# Minibinder substitutions against a Nitrosomonadales phosphoglycolate phosphatase

The target is phosphoglycolate phosphatase from Nitrosomonadales, possibly one domain of it: MSNIKNIKGIFFDLDGTLFDTAPELAEAVNQMLVDLNFEELDPLDIKNFIGRGADNLIRKSISLASQSSPEPFFDEGKILFQKHYILNAGLSKPYHDAEDTLKALKIKNIYLGCVTNKPKIFTDKILSQSGLSVLMDIVISGDSLEKMKPDPLQINHGCEALSLKPNQVIMVGDSSNDIEAGYAAGTFVVTVPYGYHHGDSIDSPKVDLAIKNLSELTQVVN

The starting design is a 91-residue minibinder: LKEVPPDSQAYMEVFMAVARQAALGGGRKLSAEEERRIAERNERIADFIERTFREQGKISLEEMWEILEENLTPEELKDFKEAWDRLFNML

Modelled complex:
Amino acid sequence: MSNIKNIKGIFFDLDGTLFDTAPELAEAVNQMLVDLNFEELDPLDIKNFIGRGADNLIRKSISLASQSSPEPFFDEGKILFQKHYILNAGLSKPYHDAEDTLKALKIKNIYLGCVTNKPKIFTDKILSQSGLSVLMDIVISGDSLEKMKPDPLQINHGCEALSLKPNQVIMVGDSSNDIEAGYAAGTFVVTVPYGYHHGDSIDSPKVDLAIKNLSELTQVVN
Amino acid sequence: LKEVPPDSQAYMEVFMAVARQAALGGGRKLSAEEERRIAERNERIADFIERTFREQGKISLEEMWEILEENLTPEELKDFKEAWDRLFNML
Repeated sequence: MSNIKNIKGIFFDLDGTLFDTAPELAEAVNQMLVDLNFEELDPLDIKNFIGRGADNLIRKSISLASQSSPEPFFDEGKILFQKHYILNAGLSKPYHDAEDTLKALKIKNIYLGCVTNKPKIFTDKILSQSGLSVLMDIVISGDSLEKMKPDPLQINHGCEALSLKPNQVIMVGDSSNDIEAGYAAGTFVVTVPYGYHHGDSIDSPKVDLAIKNLSELTQVVN
Repeated sequence: LKEVPPDSQAYMEVFMAVARQAALGGGRKLSAEEERRIAERNERIADFIERTFREQGKISLEEMWEILEENLTPEELKDFKEAWDRLFNML
């Protein structure tokens, strides 16, 4: 199946891997839309706009809700979205098996890291409010270092800080950023299908294993 | 005496996080003197925010922008706005 052996650490992406964060973004969008005197959108429609930055999310959502150009509303909408998102940040829930998987891996003496492009301020809040912060041996956010994924710098830093070789580490994620960063760092790369990634990540030659649930990791590190 | 309202706390935390990011000058290395000046600026901003909160019992996002506009040079304000936009475009 895979050549994954001698694992001493696992680094996880946050959005779409450990946490289902689309609902908190969708809520901030709908709060903005109501303030602009538009009808709310179906959260599933909003989810399709996530992943390309807040400006894109705001424009697409206003365009859909107004059925017109978003630009007359964009500057005001941007301020409103940011205001609401700041208040919503950290309310997202972990995926159902995330906490139990992390606890099981800690019992197996596996170092755990969070490696995310999400800003530190929002990363720290969501990890703290969920109780998962205490399970992490290291957290590296999008603005923690000079470069973020797909650059391997965050993963290399995490390996150095924990005294791990990259070939003892799995990078787990749901997007091409995770695959590229892990591959470039020389870790094993594991993907999950339930995140915000569009494609079948098992088609990439850079992926060592595609898993359906995080709990499968406990079998991988044996 | 009074608790920090959750909204005020959330806004203050994000502003201070962005202020720290903007202080890094878009990733370039800073001299020790530049770092000192930035630390002094950040302390001034924190003092103004704290004073506003103490006087009013809360502080809005709009009031925090006003404080920045009153206390930053045009170049510093531009750097802050760019860092602010980067923060949300990481989402």

The site centers on the target helix carrying Lys78, Ile79, Gln82, Lys83, Tyr85, Ile86 and Leu87. A largely hydrophobic patch of Pro119, Ile121 and Phe122 lies alongside, with Ala54, Asp55, Gly142 and Asp143 nearby. The binder meets this surface with helix 1, helix 3, helix 4 and its last residue.

All structures and outcomes here are computed, and none comes from an experiment. Each trial is compared with the template, meaning the best design so far.

## Trial 1: Val14 to Lys, Asn89 to Trp

With Val14 to Lys and Asn89 to Trp, the design is a far poorer predicted binder. The model cannot place it reliably on the target. In the template, binder Val14 rests against target Ile86 and Phe122, while Asn89 hydrogen bonds to the Asp55 side chain and the backbone of Ala54 and Asp55. A charge on a greasy patch or a bulky ring in a polar spot could each be responsible.

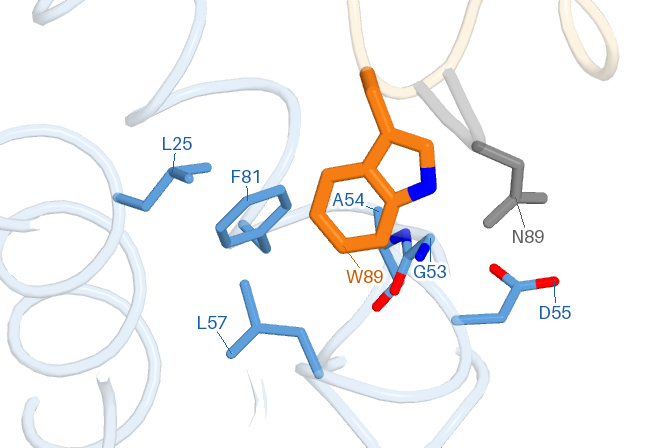
Asn89 to Trp is overlaid on the template's pose near target Ala54 and Asp55, with the old side chain gray, the new one orange and target residues blue. Throughout, dashed lines are the polar contacts of just the one model drawn; the text goes by what most predictions agree on, which may be fewer bonds.

## Trial 2: Val14 to Gly, Ala17 to Leu

Val14 to Gly with Ala17 to Leu, both in helix 1, gives a predicted loss. Glycine gives up target Ile86 and Phe122 and only grazes Ile121, the residue that Leu17 touches just as alanine did. Elsewhere, binder Leu91 gains Phe122, but Tyr11 loses Lys83 and Trp84 stops packing against Gln82. Removing valine's hydrophobic contact is a plausible cause, though the leucine may contribute.

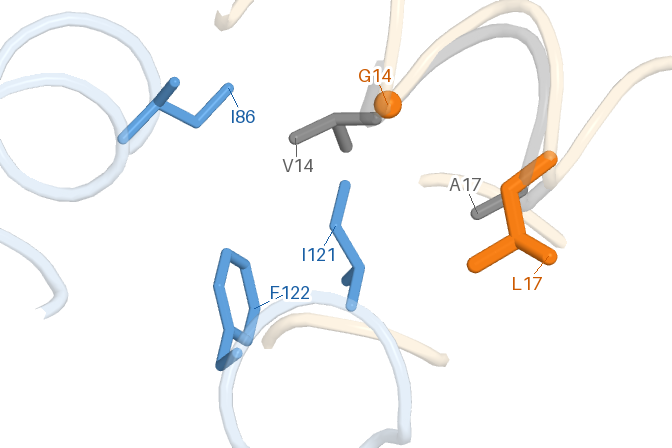
Val14 to Gly and Ala17 to Leu are shown with target Ile86, Ile121 and Phe122.

## Trial 3: Asn89 to Ile, Leu91 to Tyr

Pairing Asn89 to Ile with Leu91 to Tyr is disfavored by the calculation. Isoleucine cannot reproduce asparagine's side-chain hydrogen bonds and merely brushes target Gly53 and Ala54. Tyr91 keeps leucine's contacts with Leu25 and Tyr85, adding hydrogen bonds to Tyr85, Lys118 and the backbone of Gly51 and Gly53. However, binder Val14 loses Phe122, Leu87 loses Ile121 and Met90 loses Asp143. The new bonds apparently fail to pay for what is lost.

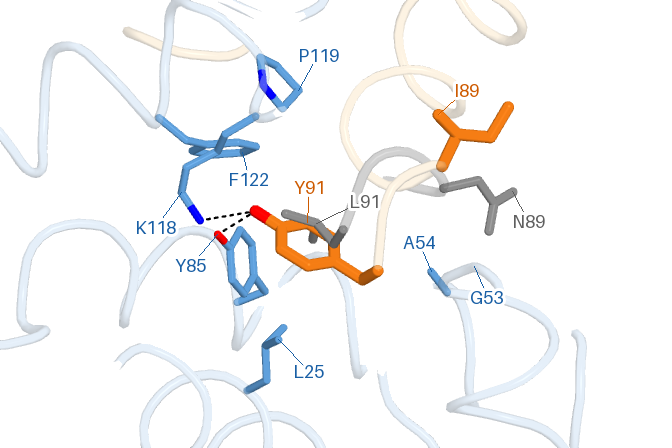
Asn89 to Ile and Leu91 to Tyr appear with target Gly53, Ala54, Tyr85 and Lys118.

## Trial 4: Leu61 to Phe, Glu62 to Arg

Leu61 to Phe and Glu62 to Arg, in helix 3, produce a predicted gain. Leucine reached only target Lys83, whereas phenylalanine lies across Ile79, Gln82, Lys83 and Ile86. Arg62 gives up glutamate's salt bridge to Lys83 and finds no stable partner. Binder Leu87 also loses Ile121, and Phe88 loses Tyr85.

Wider coverage of the target helix could explain the gain, since the carbon stems of lysine and glutamine make useful packing surfaces. The two effects are not separated, and both substitutions enter the template.

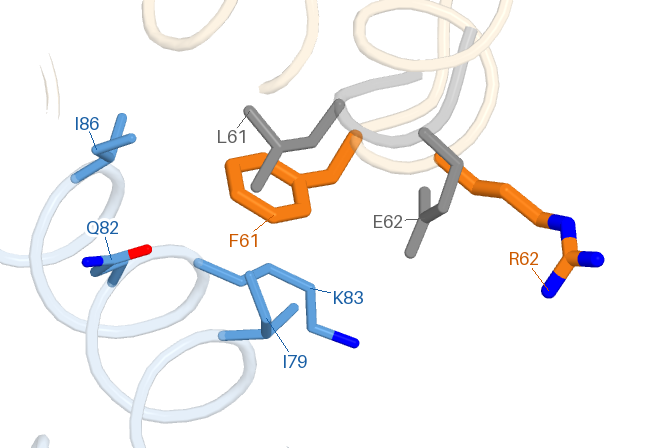
Leu61 to Phe and Glu62 to Arg are drawn with target Ile79, Gln82, Lys83 and Ile86.

## Trial 5: Phe61 to Met

Phe61 to Met leaves predicted binding about the same. Methionine retains target Ile79 and Lys83 while letting go of Gln82 and Ile86. The ring and its full reach therefore seem dispensable, and a flexible hydrophobic chain serves comparably. The template keeps Phe61.

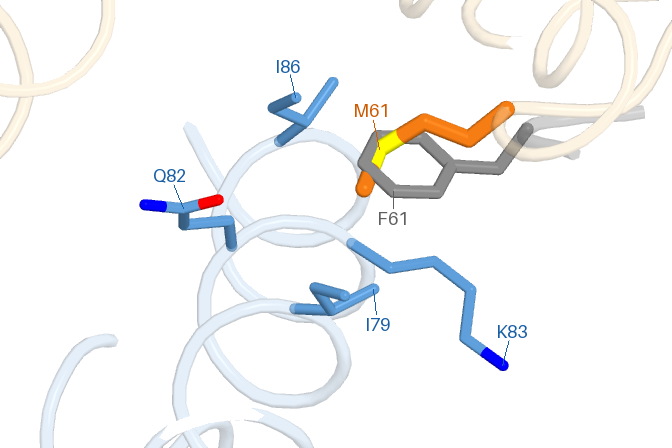
Phe61 to Met is shown against target Ile79, Gln82, Lys83 and Ile86.

## Trial 6: Asn89 to Gln

The calculation sees little difference when Asn89 to Gln is made in helix 4. The longer amide still touches and hydrogen bonds to target Asp55, though the bond to its backbone disappears. Binder Leu87 regains Ile121. Either amide appears to suit this acidic neighbor, and Asn89 stays.

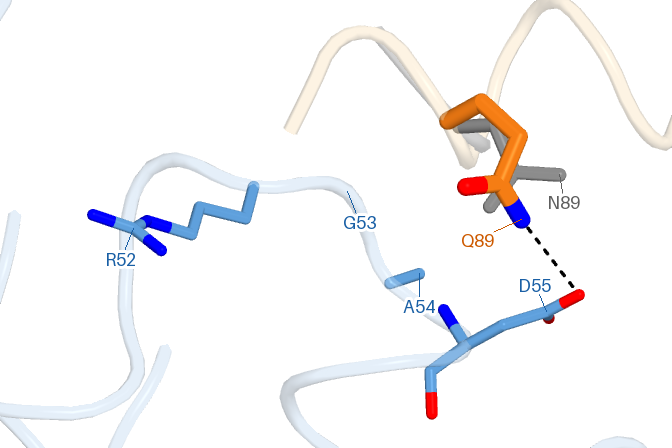
Asn89 to Gln appears beside target Gly53, Ala54 and Asp55.

## Trial 7: Phe61 to Trp

Phe61 to Trp is roughly level with the template by the score. Tryptophan covers the same target residues, Ile79, Gln82, Lys83 and Ile86, while binder Phe88 loses its backbone hydrogen bond to Ala54. There seems to be room for a larger ring but no reward for it, so it is not carried forward.

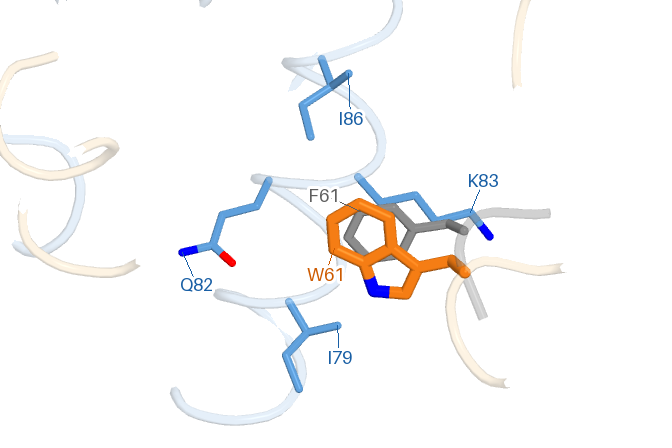
Phe61 to Trp is drawn with target Ile79, Gln82, Lys83 and Ile86.

## Trial 8: Phe88 to Gln

After Phe88 to Gln, predicted binding is much weaker. No trustworthy bound arrangement emerges. In the template, this helix 4 ring sits against target Gln82, Ile86 and Phe122, and its backbone hydrogen bonds to Ala54. Glutamine could still offer that backbone, so the likely problem is replacing a broad nonpolar surface with an amide. As a lone substitution, this identifies position 88 as an anchor.

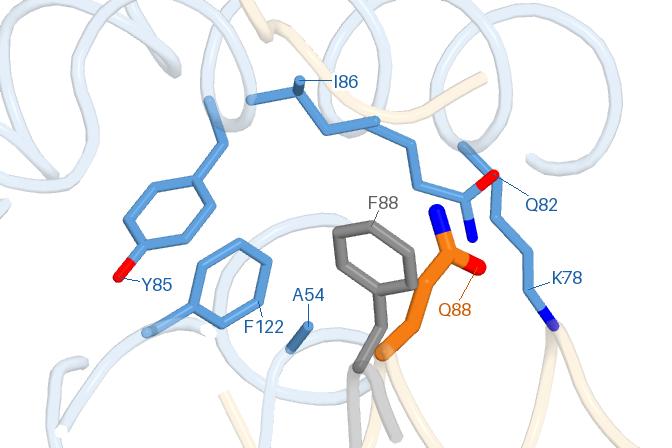
Phe88 to Gln is superimposed on the template's pose among target Ala54, Gln82, Ile86 and Phe122.

## Trial 9: Ala17 to Gly

Ala17 to Gly brings no real predicted change. Alanine's contact with target Ile121 fades to a light touch, while binder Leu87 picks up that residue. The methyl group seems to contribute little, or its neighbor compensates. Ala17 is retained.

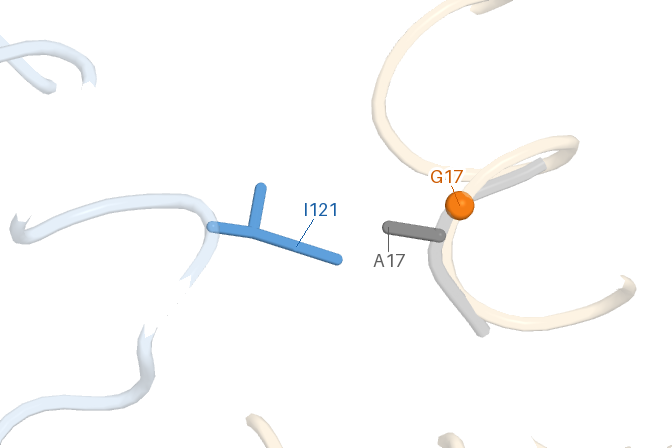
Ala17 to Gly is shown next to target Ile121.

## Trial 10: Tyr11 to Phe

With Tyr11 to Phe, the design is an equally good predicted binder, or nearly so. Both rings lie on target Lys83, Ile86 and Leu87, which suggests that this helix 1 contact has no need of the hydroxyl. The template keeps tyrosine.

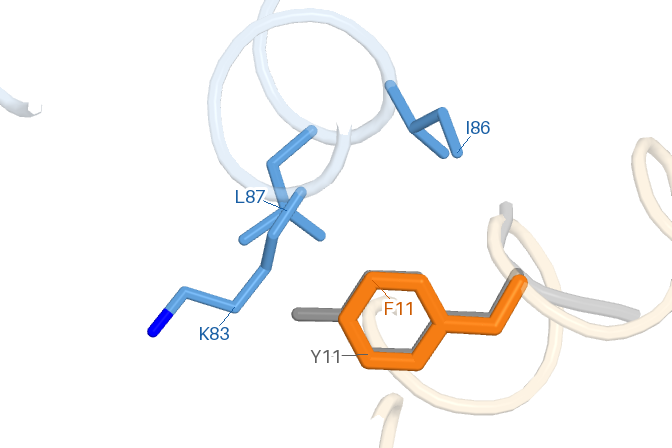
Tyr11 to Phe appears with target Lys83, Ile86 and Leu87.

## Trial 11: Val14 to Trp, Leu87 to Trp

Val14 to Trp together with binder Leu87 to Trp causes a large predicted loss. Trp14 still touches target Ile86 and Phe122, but Trp87 keeps only Pro119, dropping leucine's contact with Phe122. Binder Phe88 also loses Phe122, and Ala17 loses Ile121. Two big rings probably crowd this patch and disturb the anchor, although either one might do most of the harm.

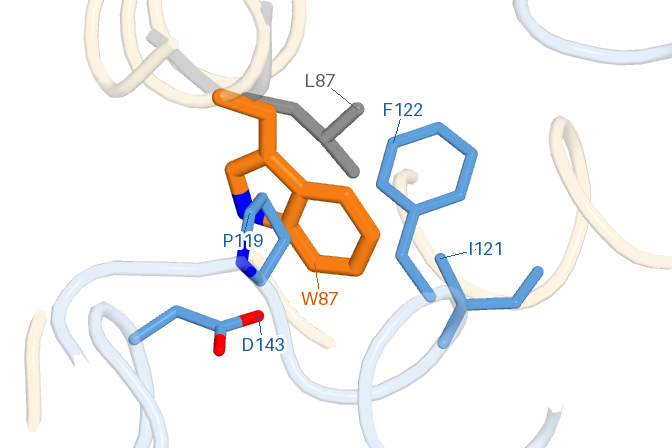
Binder Leu87 to Trp is shown with target Pro119, Ile121, Phe122 and Asp143.

## Trial 12: Met90 to Leu

Met90 to Leu is neither favored nor disfavored to any real degree by the calculation. Leucine preserves the contacts with target Pro119, Gly142 and Asp143 and adds Met148. These loops appear to accept either medium-sized hydrophobic residue, and Met90 remains.

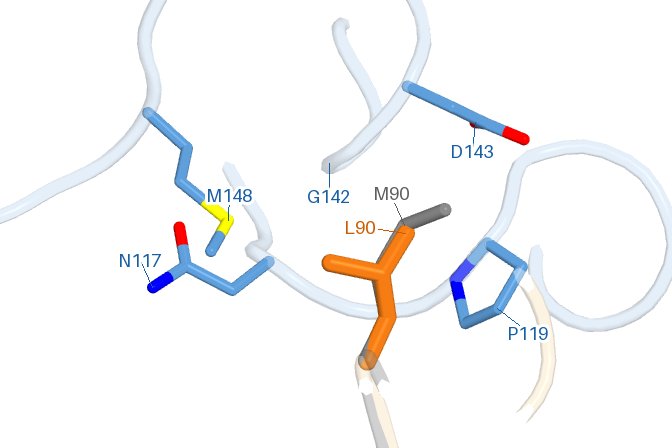
Met90 to Leu is drawn among target Pro119, Gly142, Asp143 and Met148.

## Trial 13: Asp7 to Ser, Phe88 to Lys

The combination of Asp7 to Ser and Phe88 to Lys is far inferior by the score. The model cannot settle on a binding position. Binder Asp7 had touched only target Leu87, while Phe88 had covered Gln82, Ile86 and Phe122. Given trial 8, exchanging the ring for a charge is probably sufficient explanation, but serine's own effect is unknown.

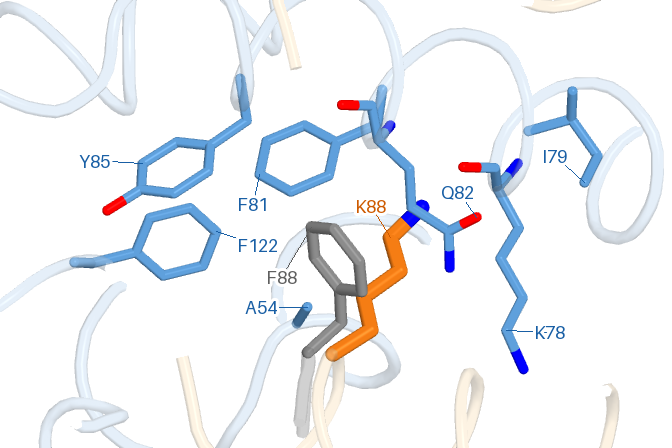
Phe88 to Lys is laid onto the template's pose near target Gln82, Tyr85 and Phe122.

## Trial 14: Ala17 to Asn

Predicted binding hardly moves with Ala17 to Asn. Asparagine touches target Ile121 as alanine does, and binder Val14 now reaches it too. Tolerance of both glycine and asparagine suggests an undemanding edge position. The template is unchanged.

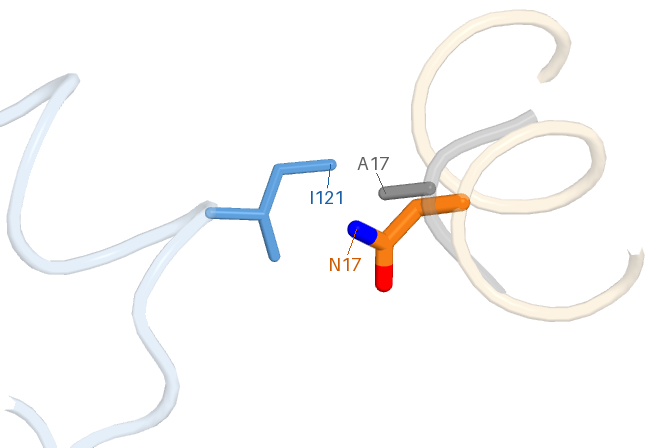
Ala17 to Asn appears beside target Ile121.

## Trial 15: Phe88 to Trp, Leu91 to Val

Phe88 to Trp with Leu91 to Val comes out about even by the score. Trp88 keeps target Gln82, Ile86 and Phe122 and adds Phe81 and Tyr85, but lacks the backbone bond to Ala54. Val91 keeps Tyr85 and adds Pro119 and Phe122. Meanwhile, binder Trp84 loses Ile86, Asp85 loses its salt bridge to Lys78, and Asn89 loses its bond to the Asp55 backbone.

Gains and losses may cancel. The pair is not adopted, but it suggests that position 88 accepts another aromatic, at least alongside Val91.

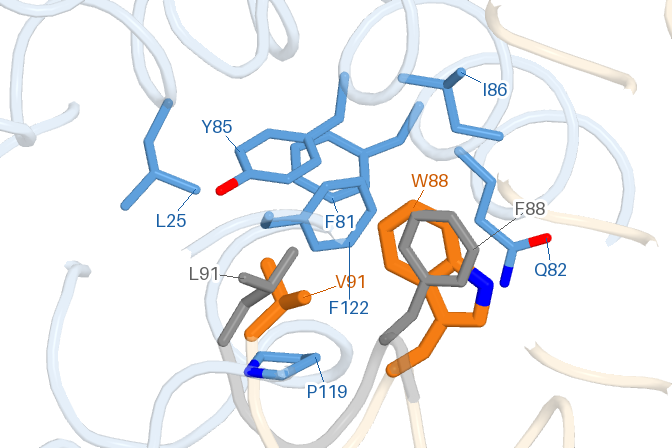
Phe88 to Trp and Leu91 to Val are shown with target Phe81, Tyr85, Ile86, Pro119 and Phe122.

## Trial 16: Ile59 to Leu

Ile59 to Leu makes the design a better predicted binder. Neither side chain has a lasting contact with the target, so the contacts do not explain this. The position lies in the loop before helix 3, and leucine might help seat that helix, but this is conjecture. Leu59 joins the template.

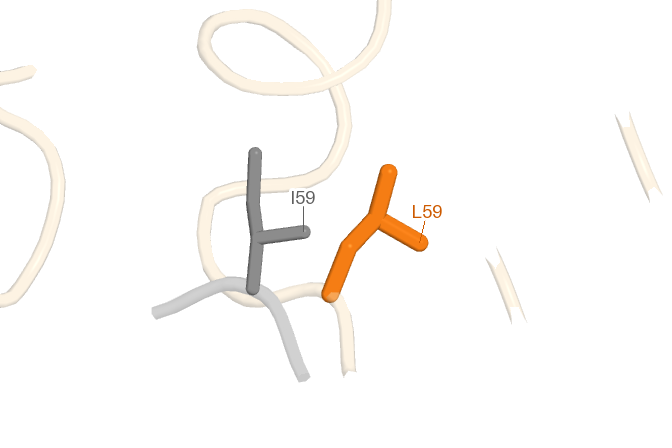
Ile59 to Leu is shown with no target residue near enough to draw.

## The resulting design and the target's preferences

The best design carries Ile59 to Leu, Leu61 to Phe and Glu62 to Arg: LKEVPPDSQAYMEVFMAVARQAALGGGRKLSAEEERRIAERNERIADFIERTFREQGKLSFREMWEILEENLTPEELKDFKEAWDRLFNML

It is a far better predicted binder than the start, with a confidently modelled interface. In this model, binder Arg62 touches target Ile79 and Met90 reaches Met148, while Asn89 has no steady contact and Phe88 lacks its backbone bond to Ala54.

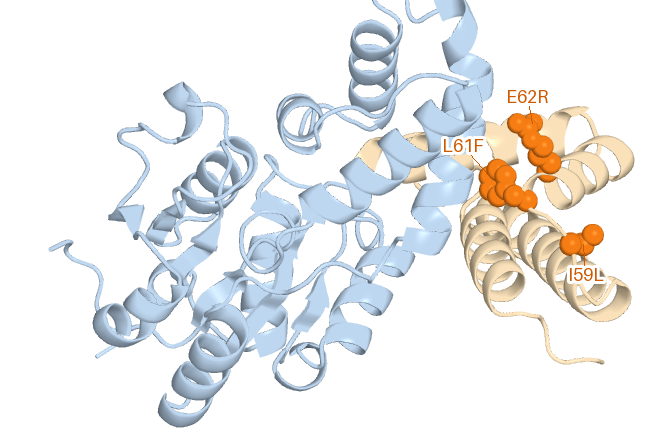
The whole final complex has the target in pale blue, the binder in pale orange and the side chains that differ from the start as orange spheres.

Above all, the predictions favor an aromatic at binder position 88, against target Gln82, Ile86 and Phe122. They also favor keeping the moderately sized hydrophobics Val14 and Leu87 beside Phe122, although these were only changed in pairs. At position 61, Phe, Met and Trp all reach target Ile79 and Lys83 and fare similarly alongside Arg62. Leucine is preferred to isoleucine at 59.

There is latitude elsewhere in the binder: Tyr or Phe at 11, Ala, Gly or Asn at 17, either amide at 89, and Met or Leu at 90. Binder Trp84 hydrogen bonds to target Gln82 and Asp85 pairs with Lys78, but neither was substituted, so their worth is untested.

The calculations argue against a polar or charged residue at 88 and against tryptophans at both 14 and 87. Lys or Gly at 14, Trp or Ile at 89, and Tyr at 91 deserve caution, having appeared only in disfavored pairs. Overall, the predictions favor well-fitted nonpolar packing around target Ile86 and Phe122, and extra contacts alone do not guarantee a gain.